# Side-chain swaps in a nanobody against a bacterial MBG domain-containing protein

The target is an MBG domain-containing protein from bacteria.

Target sequence: MVPNSSFRTVTPSDTYAIKGGPARALYVGGTGAVAALNENGVAVTFEAVPAGAVLPIATARVNATGTTATNIIAL

Starting nanobody, numbered sequentially rather than by an antibody scheme: QVQLQESGGGLVQAGGSLRLSCAASGNVSSIRETGWYRQAPGKEREFVASISSRGIKFYADSVKGRFTISRDNAKNTVYLQMNSLKPEDTAVYYCAVLVLVDRRGGRYRFYWGQGTQVTVSS

Co-folded model of the target and the binder:
Amino acid sequence: MVPNSSFRTVTPSDTYAIKGGPARALYVGGTGAVAALNENGVAVTFEAVPAGAVLPIATARVNATGTTATNIIAL
Amino acid sequence: QVQLQESGGGLVQAGGSLRLSCAASGNVSSIRETGWYRQAPGKEREFVASISSRGIKFYADSVKGRFTISRDNAKNTVYLQMNSLKPEDTAVYYCAVLVLVDRRGGRYRFYWGQGTQVTVSS
């Protein structure tokens, strides 16, 4: 279980990992697509992610390429 | 293809309870998360609760302690038990599923039900 105080804003980047370490899941505040690395370091794409959704992906990086969603929070 | 059927909405007095159901059919093995969202008149659709295929649950702060999400795998059905209902819970409730649509390409997509009306009178 992840406490609320550990939530971190994610800036999508094709080169830099999520600050503060990998996310256990992603909250998406603004609707759009999310491209994120799976556990093998391979990008997967979540299309049409609605605002407020929580994506069940553990990820070290959210890519800028392929991500149009906004206000992404590492949980 | 995944098809969703919501049910269980209706009119209830404040303090009452309702249980919503979201029955899935078709390619249900591709579902990775099922959730509930709601939209009140004049407001944006907002997240309520979700349950992942591994059973991990999330709740919006406004419903924690009052709503419980659960899944019956034998029936491919996700339930939202709504207790201690308030007039501000009045909305159309939508079931949504996160589906793996292309395993080789690593693509996931949300699909939506048609919604069920929940009305809480004071």
């Amino acid at each position: 279980m992840v406490p609320n105080s550990s939530f971190r804003t994610v800036t999508p980047s094709d080169t830099y990992a999520i600050k503060g370490g990998p996310a256990r899941a992603l909250y998406v505040g603004g609707t759009g697509a999310v491209a994120a690395l799976n556990e093998n370091g391979v990008a997967v794409t979540f299309e049409a992610v609605p605002a407020g959704a929580v994506l069940p992906i553990a990820t070290a990086r959210v890519n800028a390429t392929g991500t149009t969603a906004t206000n992404i929070i590492a949980l | 293809q995944v098809q969703l059927q919501e049910s269980g909405g209706g009119l209830v007095q404040a303090g009452g309870s309702l249980r919503l159901s979201c029955a899935a059919s078709g390619n249900v093995s591709s579902i990775r998360e099922t959730g509930w969202y709601r939209q009140a008149p004049g407001k944006e659709r907002e997240f309520v609760a979700s349950i992942s295929s591994r059973g991990i649950k999330f709740y919006a702060d406004s419903v924690k302690g009052r709503f419980t999400i659960s899944r019956d795998n034998a029936k491919n059905t996700v339930y939202l038990q709504m207790n201690s209902l308030k007039p501000e819970d009045t909305a159309v409730y939508y079931c949504a599923v996160l589906v793996l649509v292309d395993r080789r390409g690593g693509r996931y997509r949300f699909y939506w039900g048609q919604g069920t009306q929940v009305t809480v009178s004071s």

All structures and outcomes here are computed predictions, untested by experiment.

## Trial 1

The binder takes three swaps: Arg32 to Gly in CDR1, and Gly106 to Lys and Arg107 to Val in CDR3. Arg32 grazes target Pro56, Gly106 makes a backbone hydrogen bond with target Thr45, and Arg107 forms a salt bridge with target Glu47.

Predicted affinity is about the same, so the starting design remains the running best. Lys106 keeps the backbone bond and adds packing against target Val42 and Val44. Val107 touches target Glu47 without pairing charges, and Gly32 has no lasting contact. Gains and losses may cancel.

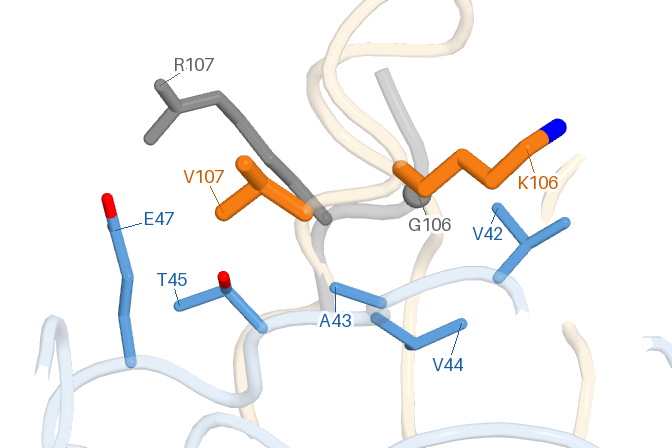
Gly106 to Lys and Arg107 to Val near target Val42, Val44, Thr45 and Glu47, with old side chains gray, new ones orange and target residues blue. Only one of the repeated predictions is pictured each time, with dashes for its possible hydrogen bonds; a bond that most other predictions lack is treated as absent in the text.

## Trial 2

The swaps are Tyr108 to Phe and Arg109 to Tyr in CDR3. Tyr108 lies against target Val44 and Phe46 while its backbone pairs with target Thr45 and Glu47. Arg109 forms a salt bridge with that glutamate.

Predicted affinity is much lower. No reliable binding pose emerges, so contacts cannot show whether the missing hydroxyl or the missing charge matters more.

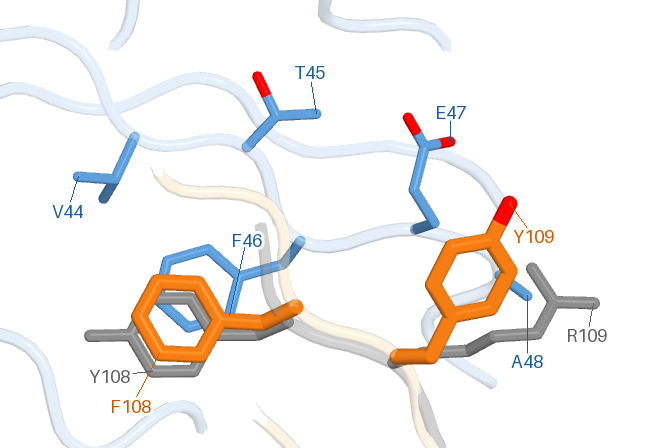
Tyr108 to Phe and Arg109 to Tyr beside target Val44 through Ala48.

## Trial 3

CDR3 receives Leu98 to Val, Gly106 to Trp and Phe110 to Trp. Leu98 contacts target Phe46 and Pro56, Gly106 bonds to the backbone of target Thr45, and Phe110 covers target Val49, Pro50, Ala53 and Leu55.

This variant is far inferior by the score, and its placement is uncertain. Shortening one hydrophobic side chain while introducing bulky rings may spoil the fit.

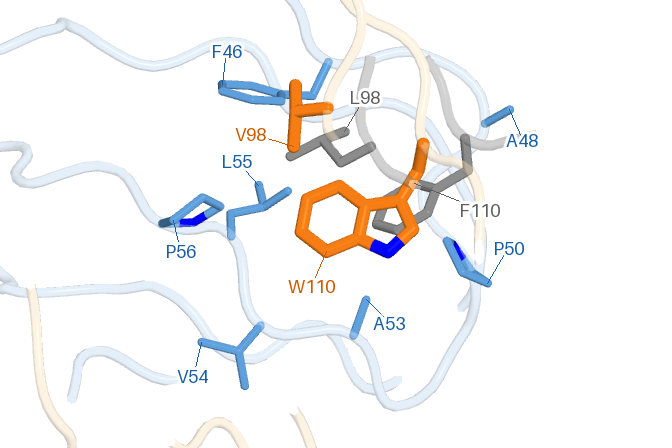
Phe110 to Trp and Leu98 to Val near target Phe46, Pro50, Leu55 and Pro56.

## Trial 4

Glu33 to Thr changes a CDR1 residue resting on target Pro56, and Arg109 to Gly changes a salt-bridge partner of target Glu47.

The pair is expected to reduce affinity sharply. There is no dependable pose to inspect, but glycine cannot form the salt bridge and may also loosen CDR3.

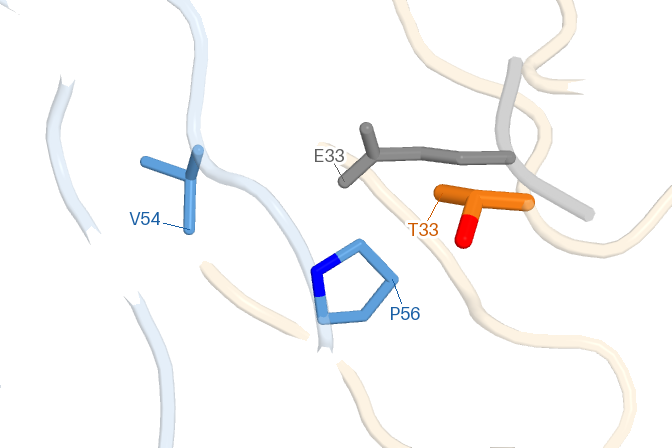
Glu33 to Thr beside target Val54 and Pro56.

## Trial 5

Arg32 to Leu and Glu33 to Gln alter neighbors in CDR1. Both old residues meet target Pro56, the arginine only lightly.

Predicted affinity is much higher, and this becomes the running best. Gln33 still touches target Pro56 and adds a hydrogen bond to the backbone of target Val54, while Leu32 only brushes the proline. An amide can donate a hydrogen bond where a carboxylate cannot, which plausibly explains the gain, although neither swap is tested alone.

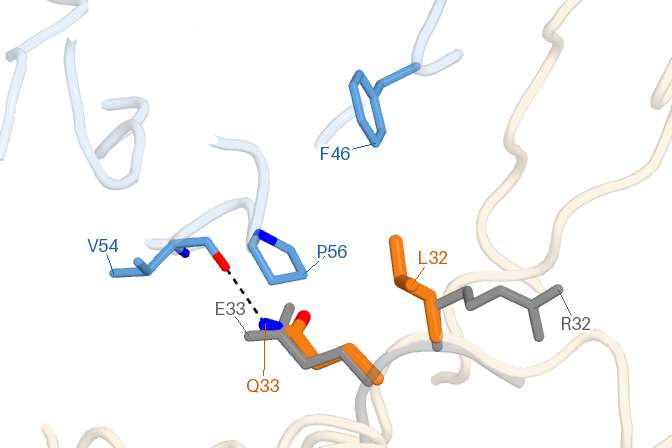
Glu33 to Gln and Arg32 to Leu near target Phe46, Val54 and Pro56.

## Trial 6

Next come Leu98 to Phe and Arg107 to Leu. Leu98 sits against target Phe46 and Pro56, and Arg107 pairs with target Glu47.

By the score, the result is far inferior to the running best, and it has no well-defined pose. Since trial 1 tolerates losing Arg107, crowding by Phe98 is the likelier cause, though other swaps may have compensated in that trial.

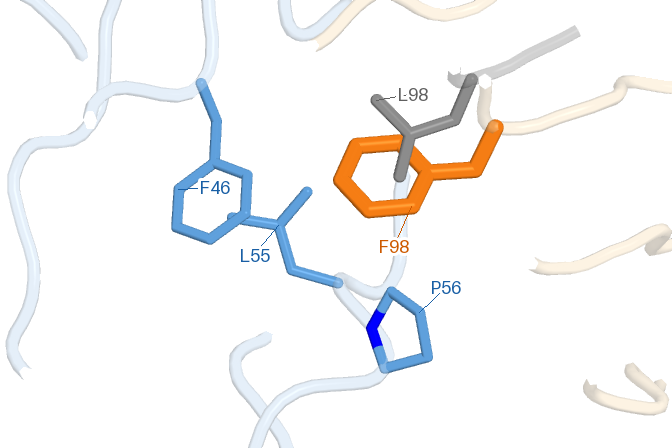
Leu98 to Phe near target Phe46, Leu55 and Pro56.

## Trial 7

Tyr59 to Met in CDR2 accompanies Arg109 to Tyr. Tyr59 has no persistent target contact, whereas Arg109 makes its salt bridge with target Glu47.

Predicted affinity is lower. Tyr109 lies against the glutamate but cannot complement its charge. That is the likely cost, though an indirect effect of Met59 remains possible.

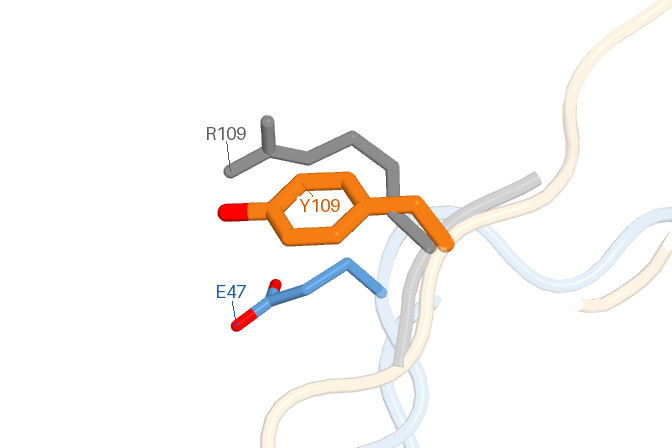
Arg109 to Tyr beside target Glu47.

## Trial 8

Phe58 to Tyr in CDR2 and Phe110 to Tyr in CDR3 each add a hydroxyl. In the running best, Phe58 touches target Val54, and Phe110 touches target Val49, Pro50 and Leu55.

The variant is superior by the score, and both swaps are carried forward. Tyr58 stays on target Val54, while Tyr110 keeps target Val49 and Pro50 but leaves Leu55. These contacts do not explain the gain, although tyrosine may suit partly exposed sites.

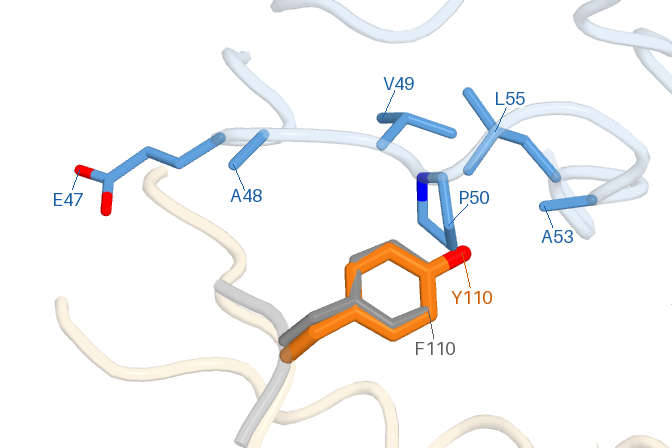
Phe110 to Tyr near target Val49, Pro50, Ala53 and Leu55.

## Trial 9

This trial combines Tyr58 to Leu, Tyr108 to Phe and Tyr110 to Phe. On the target, the first tyrosine contacts Val54, the second Val44 and Phe46, and the third Val49 and Pro50.

Predicted affinity is far lower. Yet Leu58 and Phe108 keep their partners, and Phe110 adds a backbone bond with target Glu47 and packing against target Ala48, Ala53 and Leu55. Binder Gln33 does slip off target Pro56, but the contacts offer no clear explanation for so large a drop.

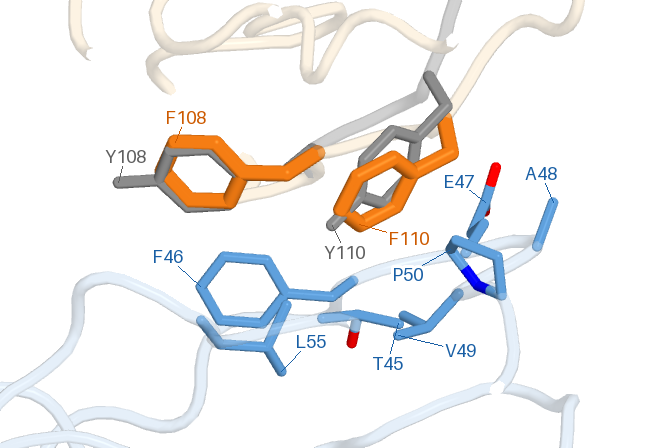
Tyr110 to Phe and Tyr108 to Phe near target Phe46, Glu47, Val49 and Pro50.

## Trial 10

The swaps are Gly106 to Ala and Tyr108 to Arg. Both old residues bond to the target backbone, and Tyr108 also covers target Val44 and Phe46.

Together they are expected to reduce affinity greatly. The backbone bonds survive, and Arg108 reaches the same partners. Position 106 accepts lysine in trial 1, so suspicion falls on putting a flexible, charged side chain at 108 against a hydrophobic surface.

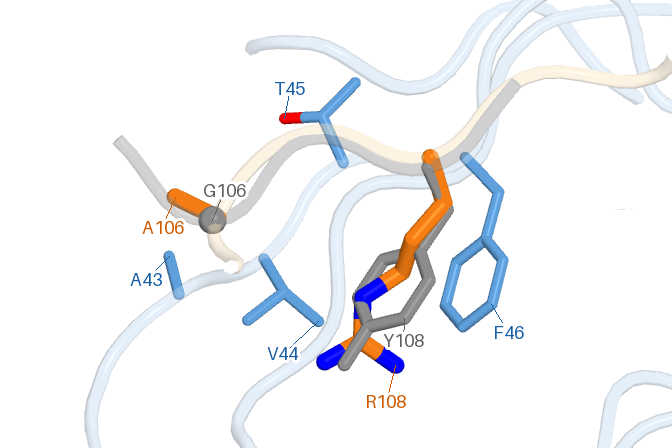
Tyr108 to Arg and Gly106 to Ala along target Ala43 through Phe46.

## Trial 11

Leu98 to Glu, Arg109 to Ile and Tyr110 to Phe come together. Leu98 contacts target Phe46 and Pro56, Arg109 pairs with target Glu47, and Tyr110 rests on target Val49 and Pro50.

The design is far inferior by the score and cannot be placed reliably. Burying a carboxylate at 98 and removing a salt bridge could both contribute.

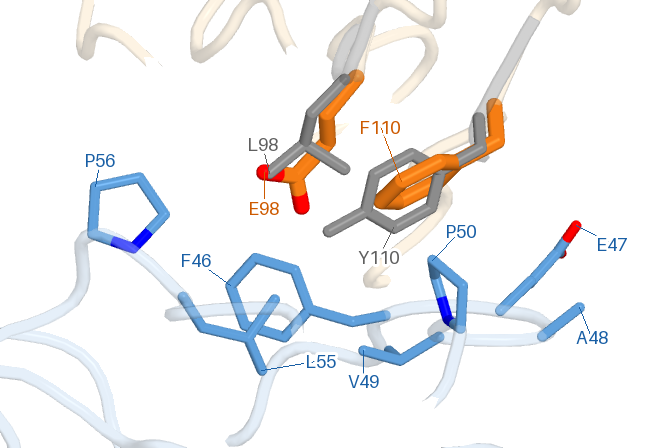
Tyr110 to Phe and Leu98 to Glu, laid onto the earlier design's pose, near target Phe46, Val49, Pro50 and Pro56.

## Trial 12

Leu98 to Ile moves a branch point beside target Phe46 and Pro56. Tyr110 to Asn puts a small amide in place of the ring on target Val49 and Pro50.

Predicted affinity is much lower, with no trustworthy pose. Asparagine probably covers the nonpolar target loop poorly, and isoleucine may fit differently despite matching leucine in size.

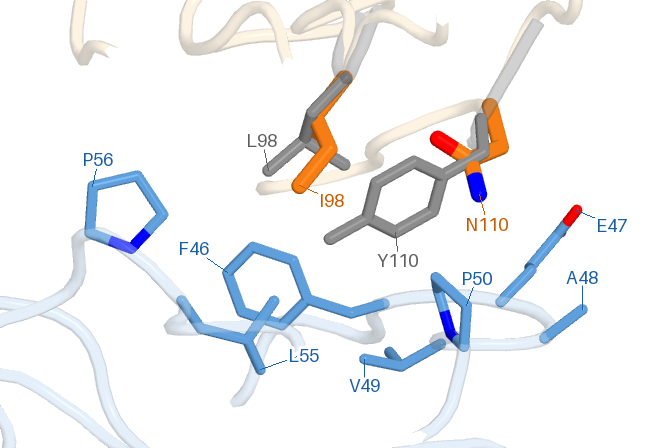
Tyr110 to Asn and Leu98 to Ile, overlaid on the earlier design's pose, near target Phe46, Val49, Pro50 and Pro56.

## Trial 13

Gln33 to Glu is paired with Tyr58 to Pro. Gln33 bonds to the backbone of target Val54 and touches target Pro56, while Tyr58 leans on that same valine.

These swaps are expected to reduce affinity severely, and the binding geometry is unresolved. Glutamate lacks the amide donor, but the starting design docks with it, so proline may do further harm by distorting the binder's backbone.

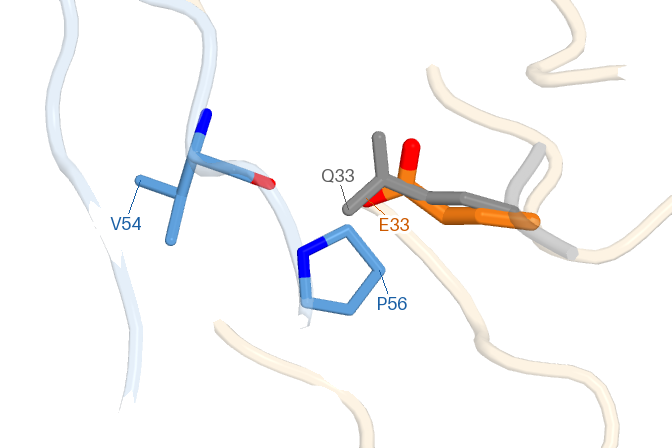
Gln33 to Glu beside target Val54 and Pro56.

## Trial 14

Lys57 to Ile in CDR2 and Arg104 to Glu in CDR3 change residues that have no stable contact with the target.

Predicted affinity is essentially unchanged, and the running best stays. Neither new residue engages the target, suggesting that charge at these positions matters little.

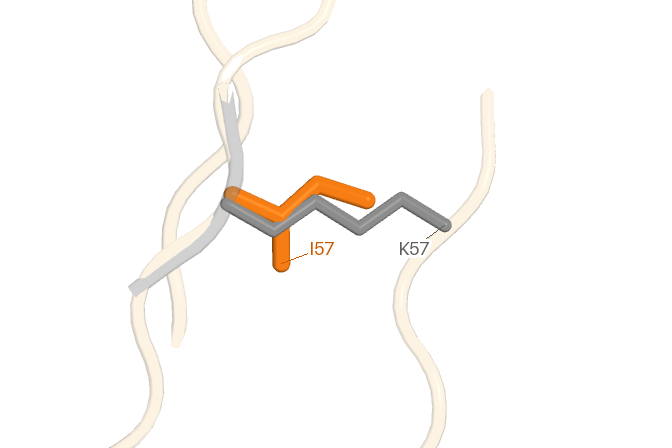
Lys57 to Ile, with no target residue close enough to draw.

## Trial 15

Val28 to Ile and Ile31 to Phe in CDR1 join Gly106 to Leu. Of the old residues, only Gly106 steadily engages the target, through its backbone bond with target Thr45.

The combination is expected to enhance affinity and becomes the running best. Leu106 keeps that bond and reaches target Val42, while Ile28 and Phe31 stay out of contact. Binder Ser52 gains contact with target Pro56 as binder Leu98 loses it. The added hydrophobic packing at 106 is a plausible cause, but the CDR1 swaps may help indirectly.

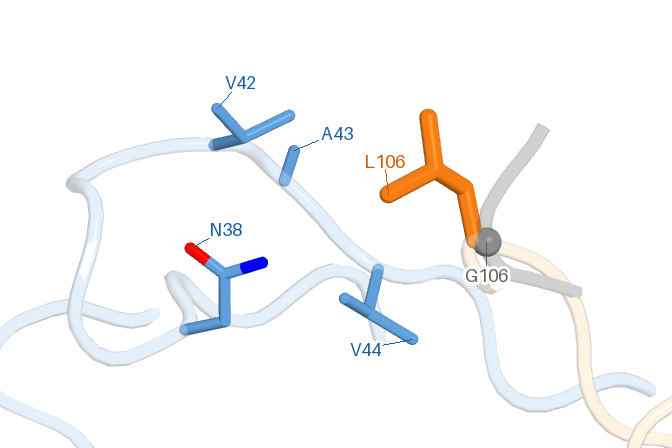
Gly106 to Leu near target Asn38, Val42, Ala43 and Val44.

## Trial 16

Tyr58 to Arg replaces the ring on target Val54, and Tyr108 to Arg replaces the ring on target Val44 and Phe46.

Predicted affinity is far lower. Arg58 only skims its valine, Arg108 retains the old contacts, and binder Leu32 and Ser52 lose their packing against target Pro56. As in trial 10, arginine seems a poor substitute for tyrosine on a nonpolar patch.

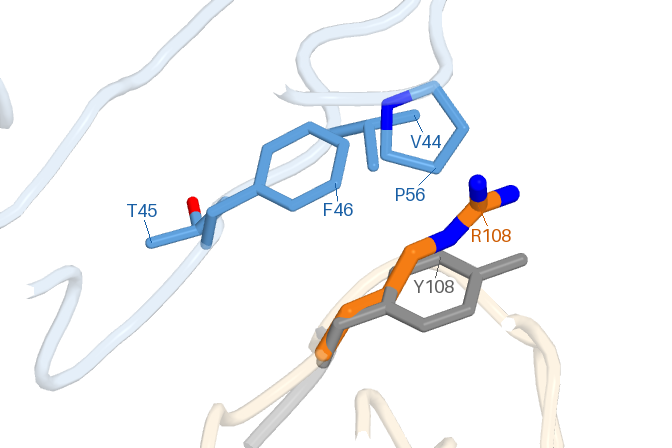
Tyr108 to Arg near target Val44, Thr45, Phe46 and Pro56.

## Trial 17

CDR3 takes Leu106 to Arg, Tyr108 to Phe and Tyr110 to Phe. Leu106 touches target Val42, Tyr108 covers target Val44 and Phe46, and Tyr110 meets target Val49 and Pro50.

By the score, this variant is far inferior. Those contacts all persist, and Phe110 adds target Leu55, so they do not explain the result. Trial 9 removes the same hydroxyls and also fares badly, hinting that at least one matters.

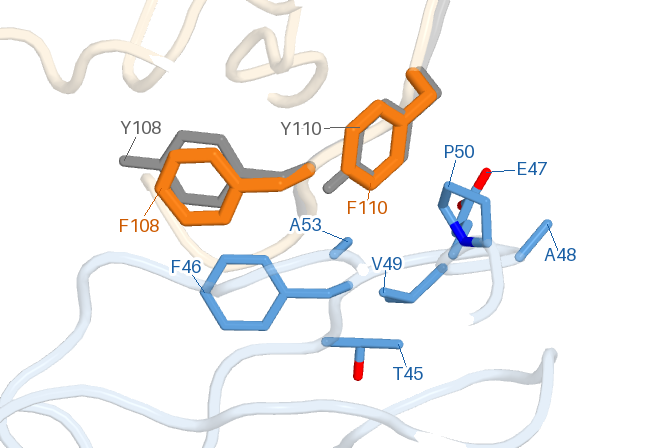
Tyr110 to Phe and Tyr108 to Phe near target Thr45 through Pro50 and Ala53.

## Trial 18

The swaps are Gln33 to Ile and Tyr108 to Thr. Gln33 engages target Val54 and Pro56, and Tyr108 lies along target Val44 through Glu47.

Predicted affinity is much lower, and no convincing pose is found. Isoleucine cannot make the side-chain hydrogen bond and threonine offers far less surface than a ring, so both may contribute.

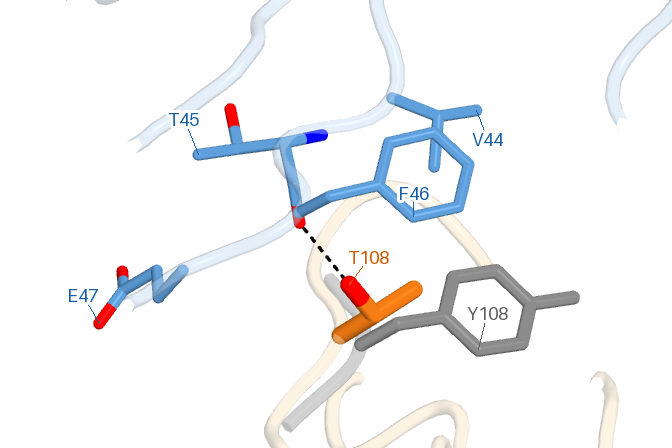
Tyr108 to Thr beside target Val44 through Glu47.

## The overall best and what the target wants

The best design comes from trial 15 and is far superior to the start by the score, with a confidently predicted interface. It carries Val28 to Ile, Ile31 to Phe, Arg32 to Leu, Glu33 to Gln, Phe58 to Tyr, Gly106 to Leu and Phe110 to Tyr.

Final sequence: QVQLQESGGGLVQAGGSLRLSCAASGNISSFLQTGWYRQAPGKEREFVASISSRGIKYYADSVKGRFTISRDNAKNTVYLQMNSLKPEDTAVYYCAVLVLVDRRGLRYRYYWGQGTQVTVSS

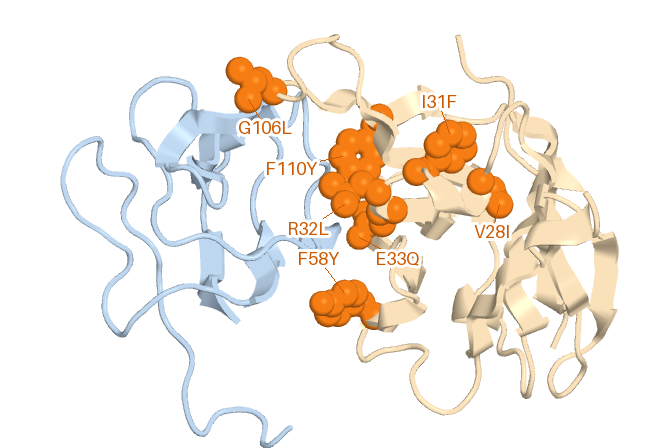
The whole final complex, with the target pale blue, the binder pale orange and side chains that differ from the start as orange spheres.

The predictions favor a CDR3 whose backbone at 106 and 108 pairs with target Thr45 and Glu47, with side chains matched to the surrounding surface. Leu106 covers target Val42, Tyr108 covers target Val44 and Phe46, and Leu98 also meets that phenylalanine. Arg107 and Arg109 complement target Glu47, with Arg109 apparently the harder to replace. Tyr110 rests on target Val49 and Pro50, joined at the proline by the binder's framework residues Tyr37 and Trp112.

Around target Val54 and Pro56, the predictions favor a hydrogen-bond donor such as glutamine at binder position 33, with leucine at 32 and tyrosine at 58.

They disfavor designs that put charge at 58, 98 or 108, reshape Leu98, remove Arg109 or replace the interface tyrosines. Because every trial combines swaps, these preferences are inferences. Keeping or adding contacts is not enough to raise predicted affinity, which also appears to depend on each side chain's shape and polarity suiting the patch it covers.